Side-chain swaps in a minibinder modelled against signal peptidase I

The starting design was a 66-residue minibinder that laid its β-sheet against a surface made mostly of loops on signal peptidase I from Nostocaceae. All structures and binding outcomes described here came from computational prediction, and none was measured.

Target sequence: MKKSGVLLTIISMLGLLLQSCNNKYKFYWVPSEAMLPTVQVKDKLLVDTSSYYSQAPQRYDLVLFSPTEQLKKEQYTDPFIKRVVGLPGEKIEIKDGKIYINNQPIQENYILNGQKTLVDICPLEYTPYLSKPVIIPSNSYFMLGDNREKSYDSRCWGIVPKSNLIGKVVKILKY

Starting binder sequence: SLMAILEARDIEEGLRKALEWIKSQGIEVKGYKQVKPNIIRFIIEDGRFYLARMPDGKYYLYKIWI

This is the structural model for those sequences.
Amino acid sequence: MKKSGVLLTIISMLGLLLQSCNNKYKFYWVPSEAMLPTVQVKDKLLVDTSSYYSQAPQRYDLVLFSPTEQLKKEQYTDPFIKRVVGLPGEKIEIKDGKIYINNQPIQENYILNGQKTLVDICPLEYTPYLSKPVIIPSNSYFMLGDNREKSYDSRCWGIVPKSNLIGKVVKILKY
Amino acid sequence: SLMAILEARDIEEGLRKALEWIKSQGIEVKGYKQVKPNIIRFIIEDGRFYLARMPDGKYYLYKIWI
């Protein structure tokens, strides 16, 4: 009589486990060169959409996020992939072609060809967000592409709220 | 990045020449909008083109990448 109840419990637990796996991983593609050399144009990105339910993004995470309100006004409708460089409460600025966080330069070994970080890549229609030093607001992140000369990112259009984050890139599948 | 400098009498001629130039590069324009009196933004797959009439009277075509 005790063996029948154990079998039912095991089957139910397995069904719950399979359902959980179906919802958290998604594939994405980057249509541009903005994340070179880390992400090639034809690469697939495996995104864990559960990454930020109970954890904050860490510096240097590759993150999928939905367009900000500014980006929506510019008719962007598709998600972006960028790297988290600035965290909430930090002072961020460009000095001598480098990112400074709280008055200290950070090491950025992932930048394509050791490129300088400048705001001259931003559209002429408005003043770049990082044209001067800024304090990153609470629950907000400063995002940059690894191809600093060919990335439309937070230097131009500003911070990404935590609520816009979709998930962390956990694997890059080379084409 | 500056991609081209176009000769045009006005922004309407600049628009037509920018569309021709972008298509000549094998790039599909998905739409465009005049965002300032002197600036037109073009939607493409991997970013945007911007056509801007600069103070020197010339029309500058820039690309940005998403």

At one side of the interface, the binder's V35, K36, I39, R41 and Y50 gathered around the target's P123, L124 and E125, with R41 forming a salt bridge to E125. The binder's R41, I43 and R48 met the target's E74, Q75 and Y76, while its loop residues E45 and D46 lay against the target's P31 and S32. At the binder's C-terminus, I64 rested on the target's P123 and Y152, W65 paired backbone to backbone with Y152, and I66 reached Y76, F80 and K82. Each candidate was built from the best design so far, the incumbent, and compared with it. All swaps are in the binder.

The first candidate, M3→Q/E45→H, brought an increase in predicted binding and became the incumbent. Position 3, in the first strand, made no steady contact with the target as either residue. In the loop, H45 lay against the target's P31 just as E45 had. A histidine ring may suit proline better than a charged carboxylate does, but the contacts did not explain the gain, and neither swap could be credited alone.

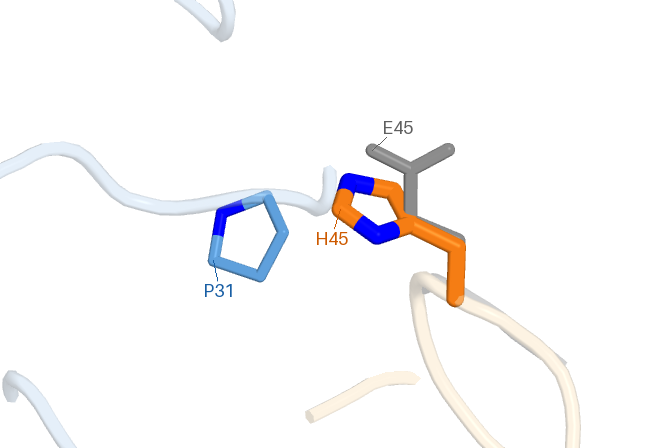
E45→H beside the target's P31, with the old side chain in gray, the new one in orange and target residues in blue. Only one of the repeated predictions is pictured each time, with dashes for its possible hydrogen bonds; a bond that most other predictions lack is treated as absent in the text.

Predicted affinity was severely compromised by D46→N/Y50→I. The binder's D46 had touched the target's S32, and Y50, in the fourth strand, had rested on P123 while hydrogen-bonding to E125. The candidate could not be placed on the target with confidence, so there were no new contacts to read. Isoleucine has neither the ring nor the hydroxyl of tyrosine, a plausible cost, though the loop swap may have contributed.

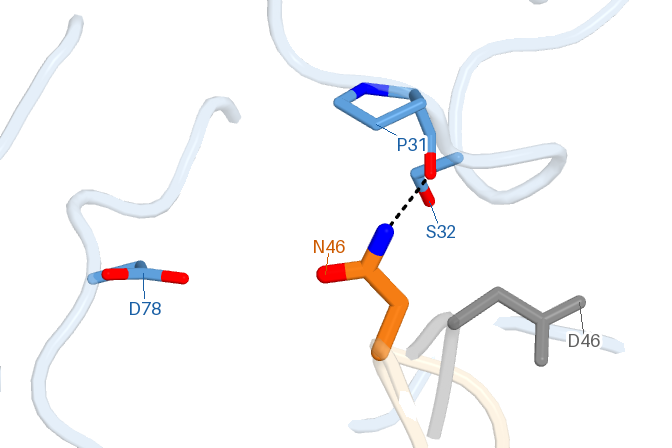
D46→N with the target's P31, S32 and D78.

R41→Q/R48→N/A52→P was a large predicted regression from the incumbent, again without a reliable bound arrangement. The binder's R41 had lain against the target's E74 and paired with E125, and R48 had hydrogen-bonded to the backbone of E74 and Q75 while resting on Y76. Shorter, neutral amides would struggle to do the same. Proline at position 52, where alanine had only grazed the target's L124, could also have disrupted the fourth strand. Any of these might account for the loss.

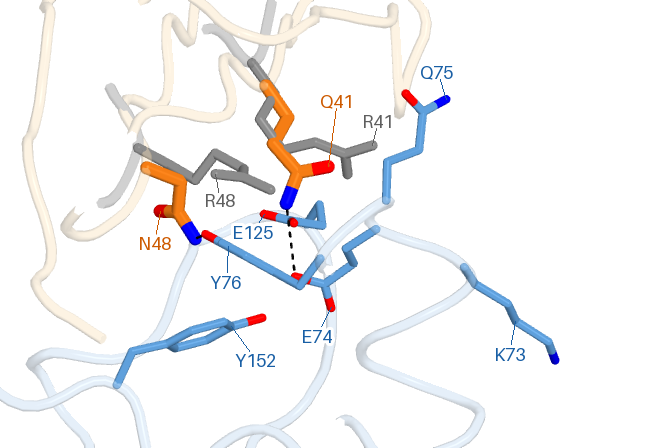
R48→N and R41→Q with the target's K73, E74, Q75, Y76, E125 and Y152.

The I43→T/W65→A variant was expected to bind far less tightly than the incumbent. The binder's I43, in the third strand, had lain against the target's Q75, and W65 had covered S32 and K150 alongside its backbone pairing with Y152. How the variant would sit remained uncertain. Alanine can still make backbone hydrogen bonds, so the missing indole surface, the smaller and more polar residue at 43, or both were the likelier causes.

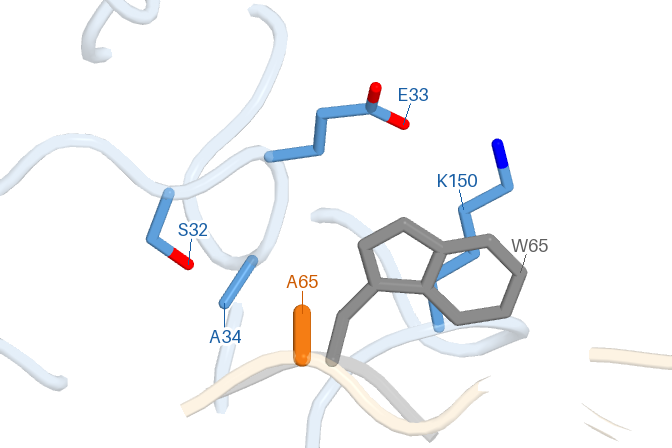
W65→A with the target's S32, E33, A34 and K150.

Introducing D46→N/Y50→H sharply decreased predicted affinity. The binder's H50 kept the contact with the target's P123 and the hydrogen bond to E125, while N46 left S32 and only brushed P31. Elsewhere, the backbone of the binder's I66 gained a hydrogen bond to S32, but I43 lost the target's Q75, W65 lost S32 and I66 lost P31. The shorter ring may have held E125 at the price of a poorer overall fit, although D46→N was again a possible contributor.

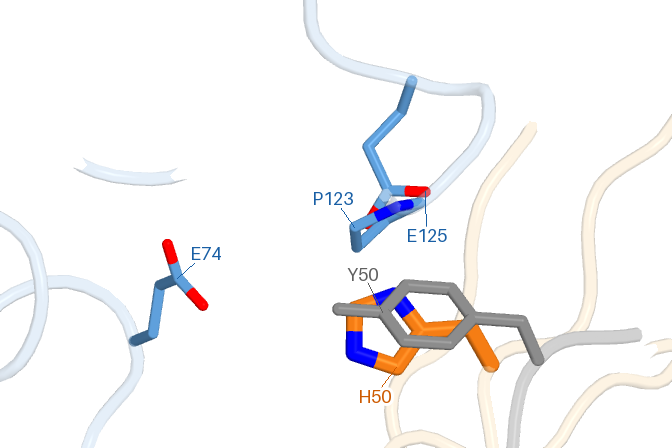
Y50→H with the target's E74, P123 and E125.

Following I66→Q, the binder was predicted to bind more strongly, and the swap was carried forward. Glutamine kept the terminal residue's contacts with the target's P31, Y76 and F80, along with its backbone hydrogen bond to K82. It also added a hydrogen bond to the backbone of P79, which the isoleucine side chain could not offer. This probably explained the gain, which came even though the binder's H45 drew away from P31.

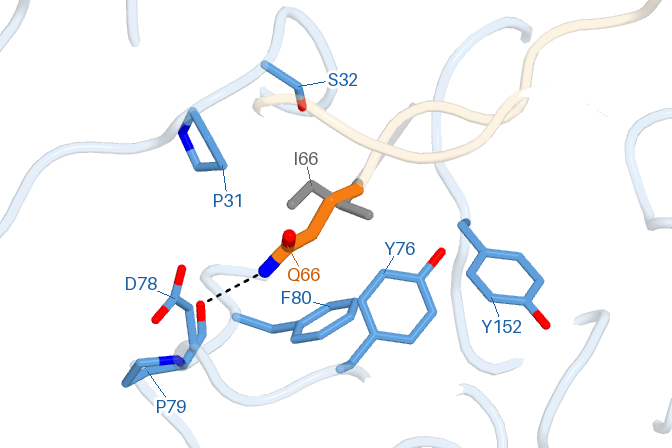
I66→Q with the target's P31, S32, Y76, D78, P79, F80 and Y152.

For H45→R/D46→N, the computed change in binding was a decrease. The binder's R45 only skimmed the target's W29 and P31, little more than histidine had done, and N46 traded contact with S32 for a hydrogen bond to the backbone of P31. That bond evidently did not compensate. Every candidate with N46 had now lost ground, suggesting a preference for aspartate, though the swap was never tested alone.

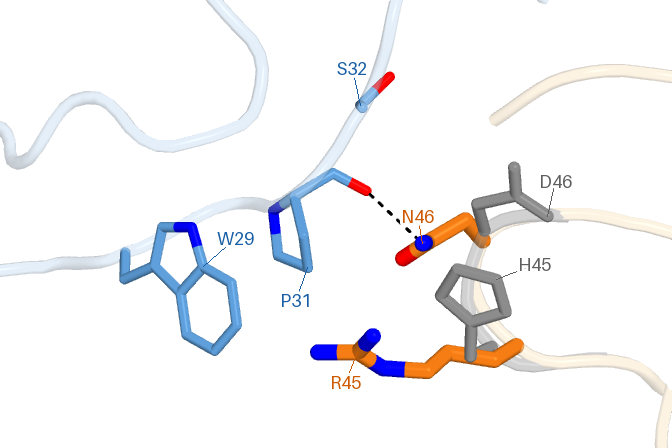
D46→N and H45→R with the target's W29, P31 and S32.

Modelled affinity was also compromised in K36→R/D46→W/I64→L. In the second strand, R36 repeated the lysine's contacts with the target's E125. W46 left S32 for V30, P31 and D78, and L64 added I121 and K150 to its predecessor's P123 and Y152. The binder's S1 reached the target's K150 and its W65 reached E33 and A34, but its Y62 lost L124. The broader interface was no better, perhaps because the new side chains shifted the binder away from L124.

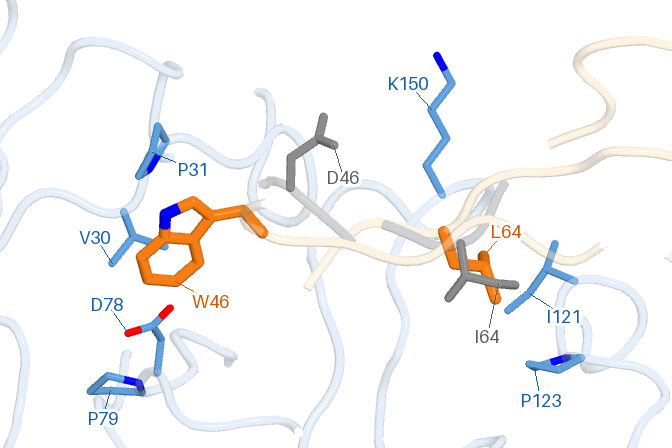
I64→L and D46→W with the target's V30, P31, D78, P79, I121, P123 and K150.

K33→E/I39→V amounted to essentially no predicted change, and the incumbent stayed. The binder's E33 gained a hydrogen bond to the target's Q75, where lysine had made no lasting contact. In the third strand, the smaller V39 gave up the isoleucine's hold on the target's L124 and scarcely reached E125. A gain and a loss may have cancelled, or both positions may have mattered little.

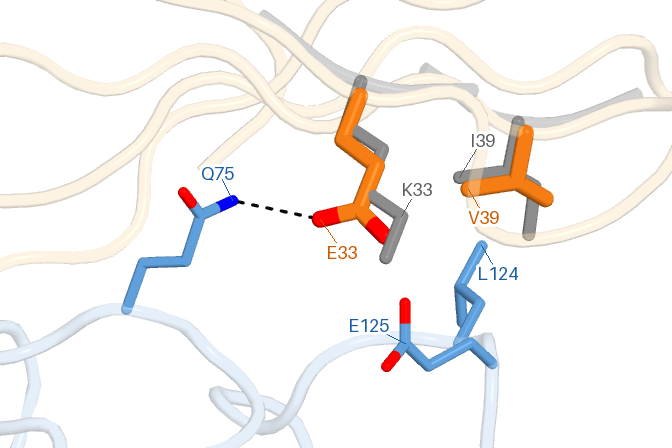
I39→V and K33→E with the target's Q75, L124 and E125.

The R41→A variant was expected to bind less tightly than the incumbent. Alanine lost both the contact with the target's E74 and the salt bridge to E125, and the binder's I43 and Y50 also came away from Q75 and P123, respectively. This single swap showed that the arginine mattered, probably because its long, positive side chain suited a site between glutamates and helped seat its neighbours.

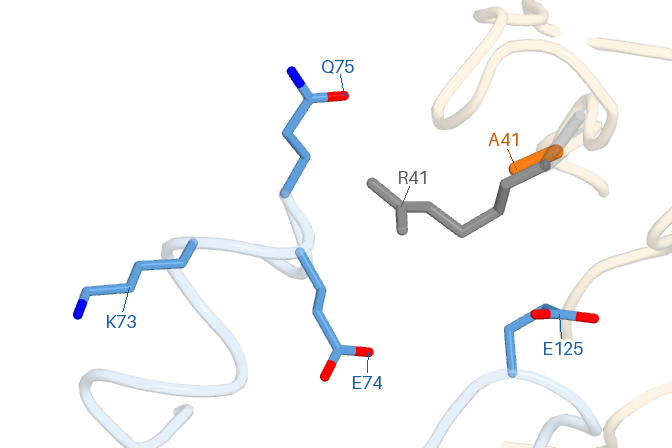
R41→A with the target's K73, E74, Q75 and E125.

Introducing Y62→F left predicted affinity about the same, and it was not adopted at this point. In the fifth strand, tyrosine had touched the target's P123 and L124 and hydrogen-bonded to the backbone of L124. Phenylalanine kept only the side-on contact with L124, which suggested that the ring was sufficient and the hydroxyl dispensable.

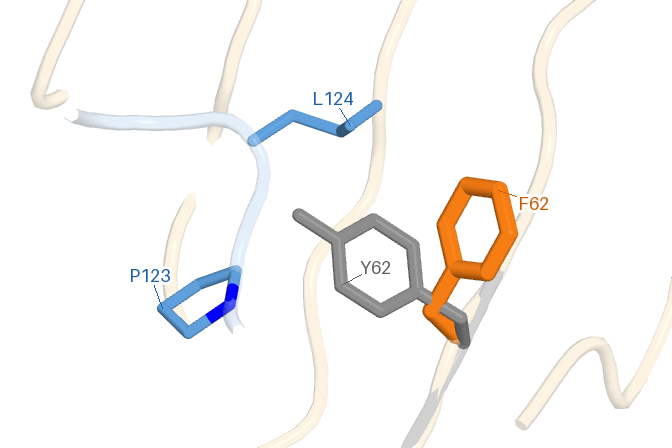
Y62→F with the target's P123 and L124.

With Y62→F/I64→T, the binder was predicted to bind more strongly, and both swaps entered the incumbent. The binder's F62 again rested on the target's L124, while T64 kept Y152 but lost the isoleucine's contact with P123. Since Y62→F alone had been neutral, the gain pointed to threonine, at least in the company of F62. A smaller β-branched residue may ease crowding while still suiting the strand, but no new contact explained the result.

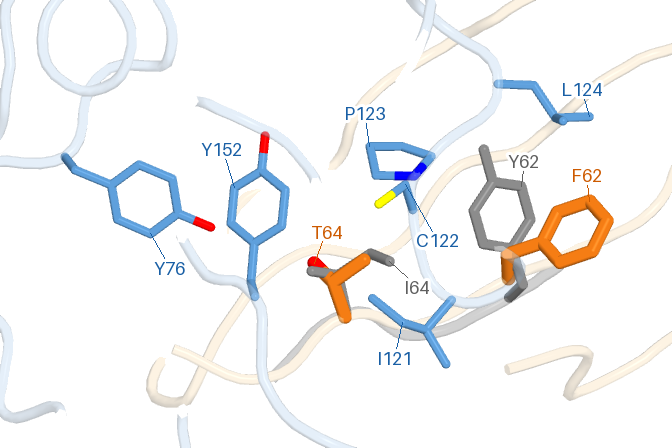
I64→T and Y62→F with the target's Y76, I121, C122, P123, L124 and Y152.

For A52→I/M54→Y, the computed change in binding was negligible, and the incumbent was retained. Both positions lie in the fourth strand and faced the target's L124, which I52 still only grazed and Y54 contacted as methionine had. The binder's T64 picked up the target's P123, but I39 and F62 lost L124. The larger residues seemed to redistribute contact around that leucine without improving it.

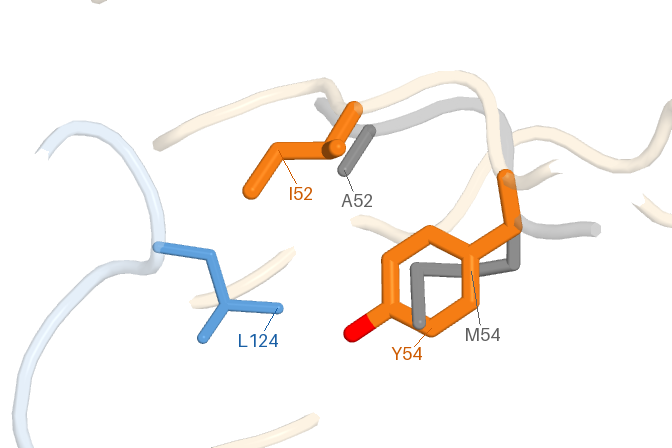
M54→Y and A52→I with the target's L124.

Predicted affinity was likewise essentially unaltered by V35→E/A52→I, which was set aside. The binder's E35 left the target's E125 to hydrogen-bond with Y126, and I52 now settled against L124 and E125. The binder's I39 moved from L124 to Y126, R41 exchanged its salt bridge for a hydrogen bond to Q75, and Y50 gained one to E74. A new negative charge near E125 may have prompted this rearrangement, in which gains apparently balanced losses.

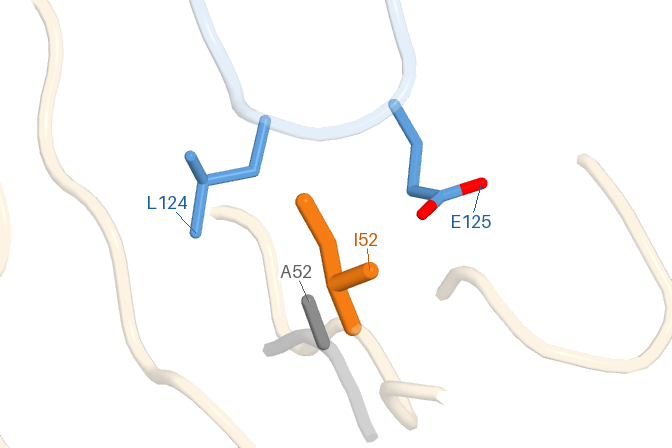
A52→I with the target's L124 and E125.

I39→Y/Q66→Y was a predicted regression from the incumbent. In place of the isoleucine's nonpolar contact with the target's L124, Y39 hydrogen-bonded to the backbone of L124 and E125 and lay against E125. Y66 kept the other terminal contacts but lost the hydrogen bond to P79. The binder's T64 gained the target's P123, and its I43 lost Q75. The result fitted the earlier benefit of glutamine at 66, although Y39 could have shared responsibility.

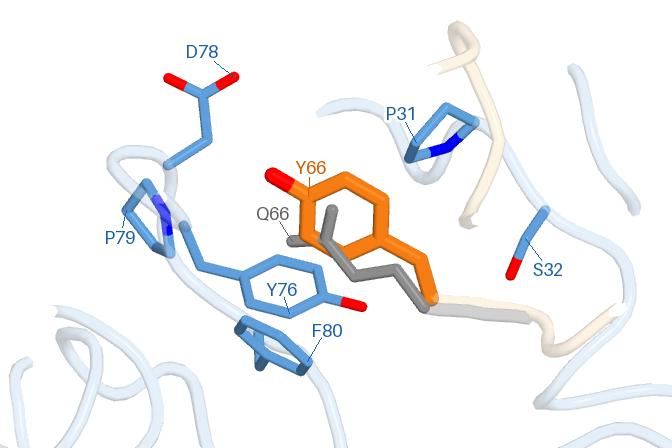
Q66→Y with the target's P31, S32, Y76, D78, P79 and F80.

The I5→V/P37→E/A52→V variant was expected to bind more tightly and replaced the incumbent. Neither position 5 in the first strand nor position 37 in a loop held any steady contact with the target, before or after. V52, however, rested on the target's L124, which alanine had hardly reached. Valine suits a β-strand and may have filled this gap well, but candidates with isoleucine there had brought no gain, and the other swaps could have acted through the binder's fold.

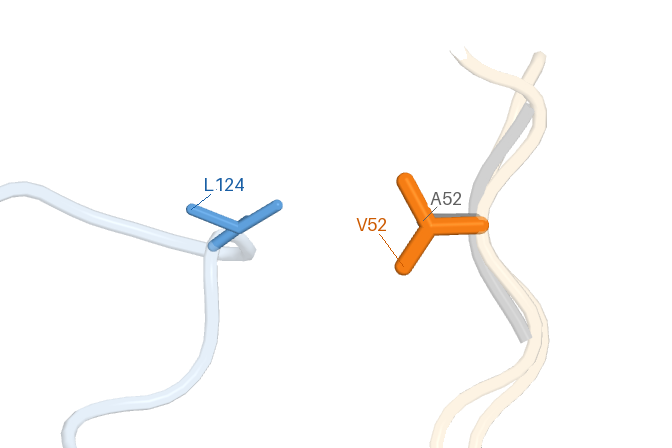
A52→V with the target's L124.

That candidate was the best overall, with a confidently modelled interface and predicted binding far better than that of the start. It carried M3→Q/I5→V/P37→E/E45→H/A52→V/Y62→F/I64→T/Q66→Y's unaltered counterpart at the terminus, the glutamine introduced by I66→Q.

Final binder sequence: SLQAVLEARDIEEGLRKALEWIKSQGIEVKGYKQVKENIIRFIIHDGRFYLVRMPDGKYYLFKTWQ

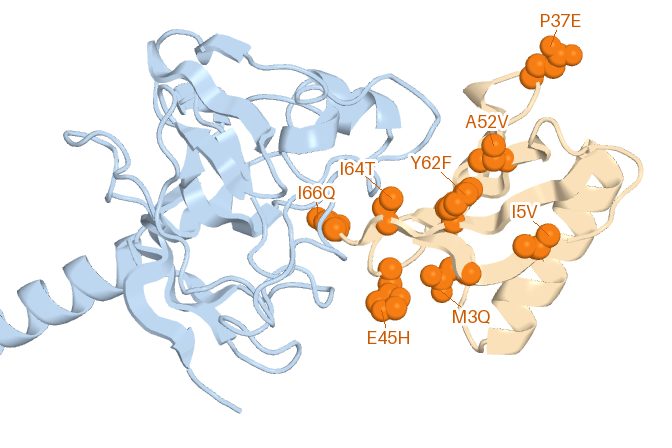
The final complex, with the target in pale blue, the binder in pale orange and the side chains that differ from the start as orange spheres.

Taken together, the predictions favored a long, positive side chain at binder position 41, between the target's E74 and E125, and a glutamine at 66 able to reach the backbone of P79. Around the target's L124 they favored nonpolar contact from the binder's V52, M54 and F62, and beside the target's Y152 a compact threonine at 64. On the less direct evidence of combined swaps, they also favored keeping the binder's R48 against the backbone of E74 and Q75, I43 on Q75, Y50 on P123, D46 by S32, and W65 over S32 and K150 with its backbone paired to Y152. They argued against truncating R41 and, more tentatively, against shrinking those other anchors, putting proline in the fourth strand, or adding aromatic bulk at 46 or 66. Additional contacts alone did not reliably improve predicted binding.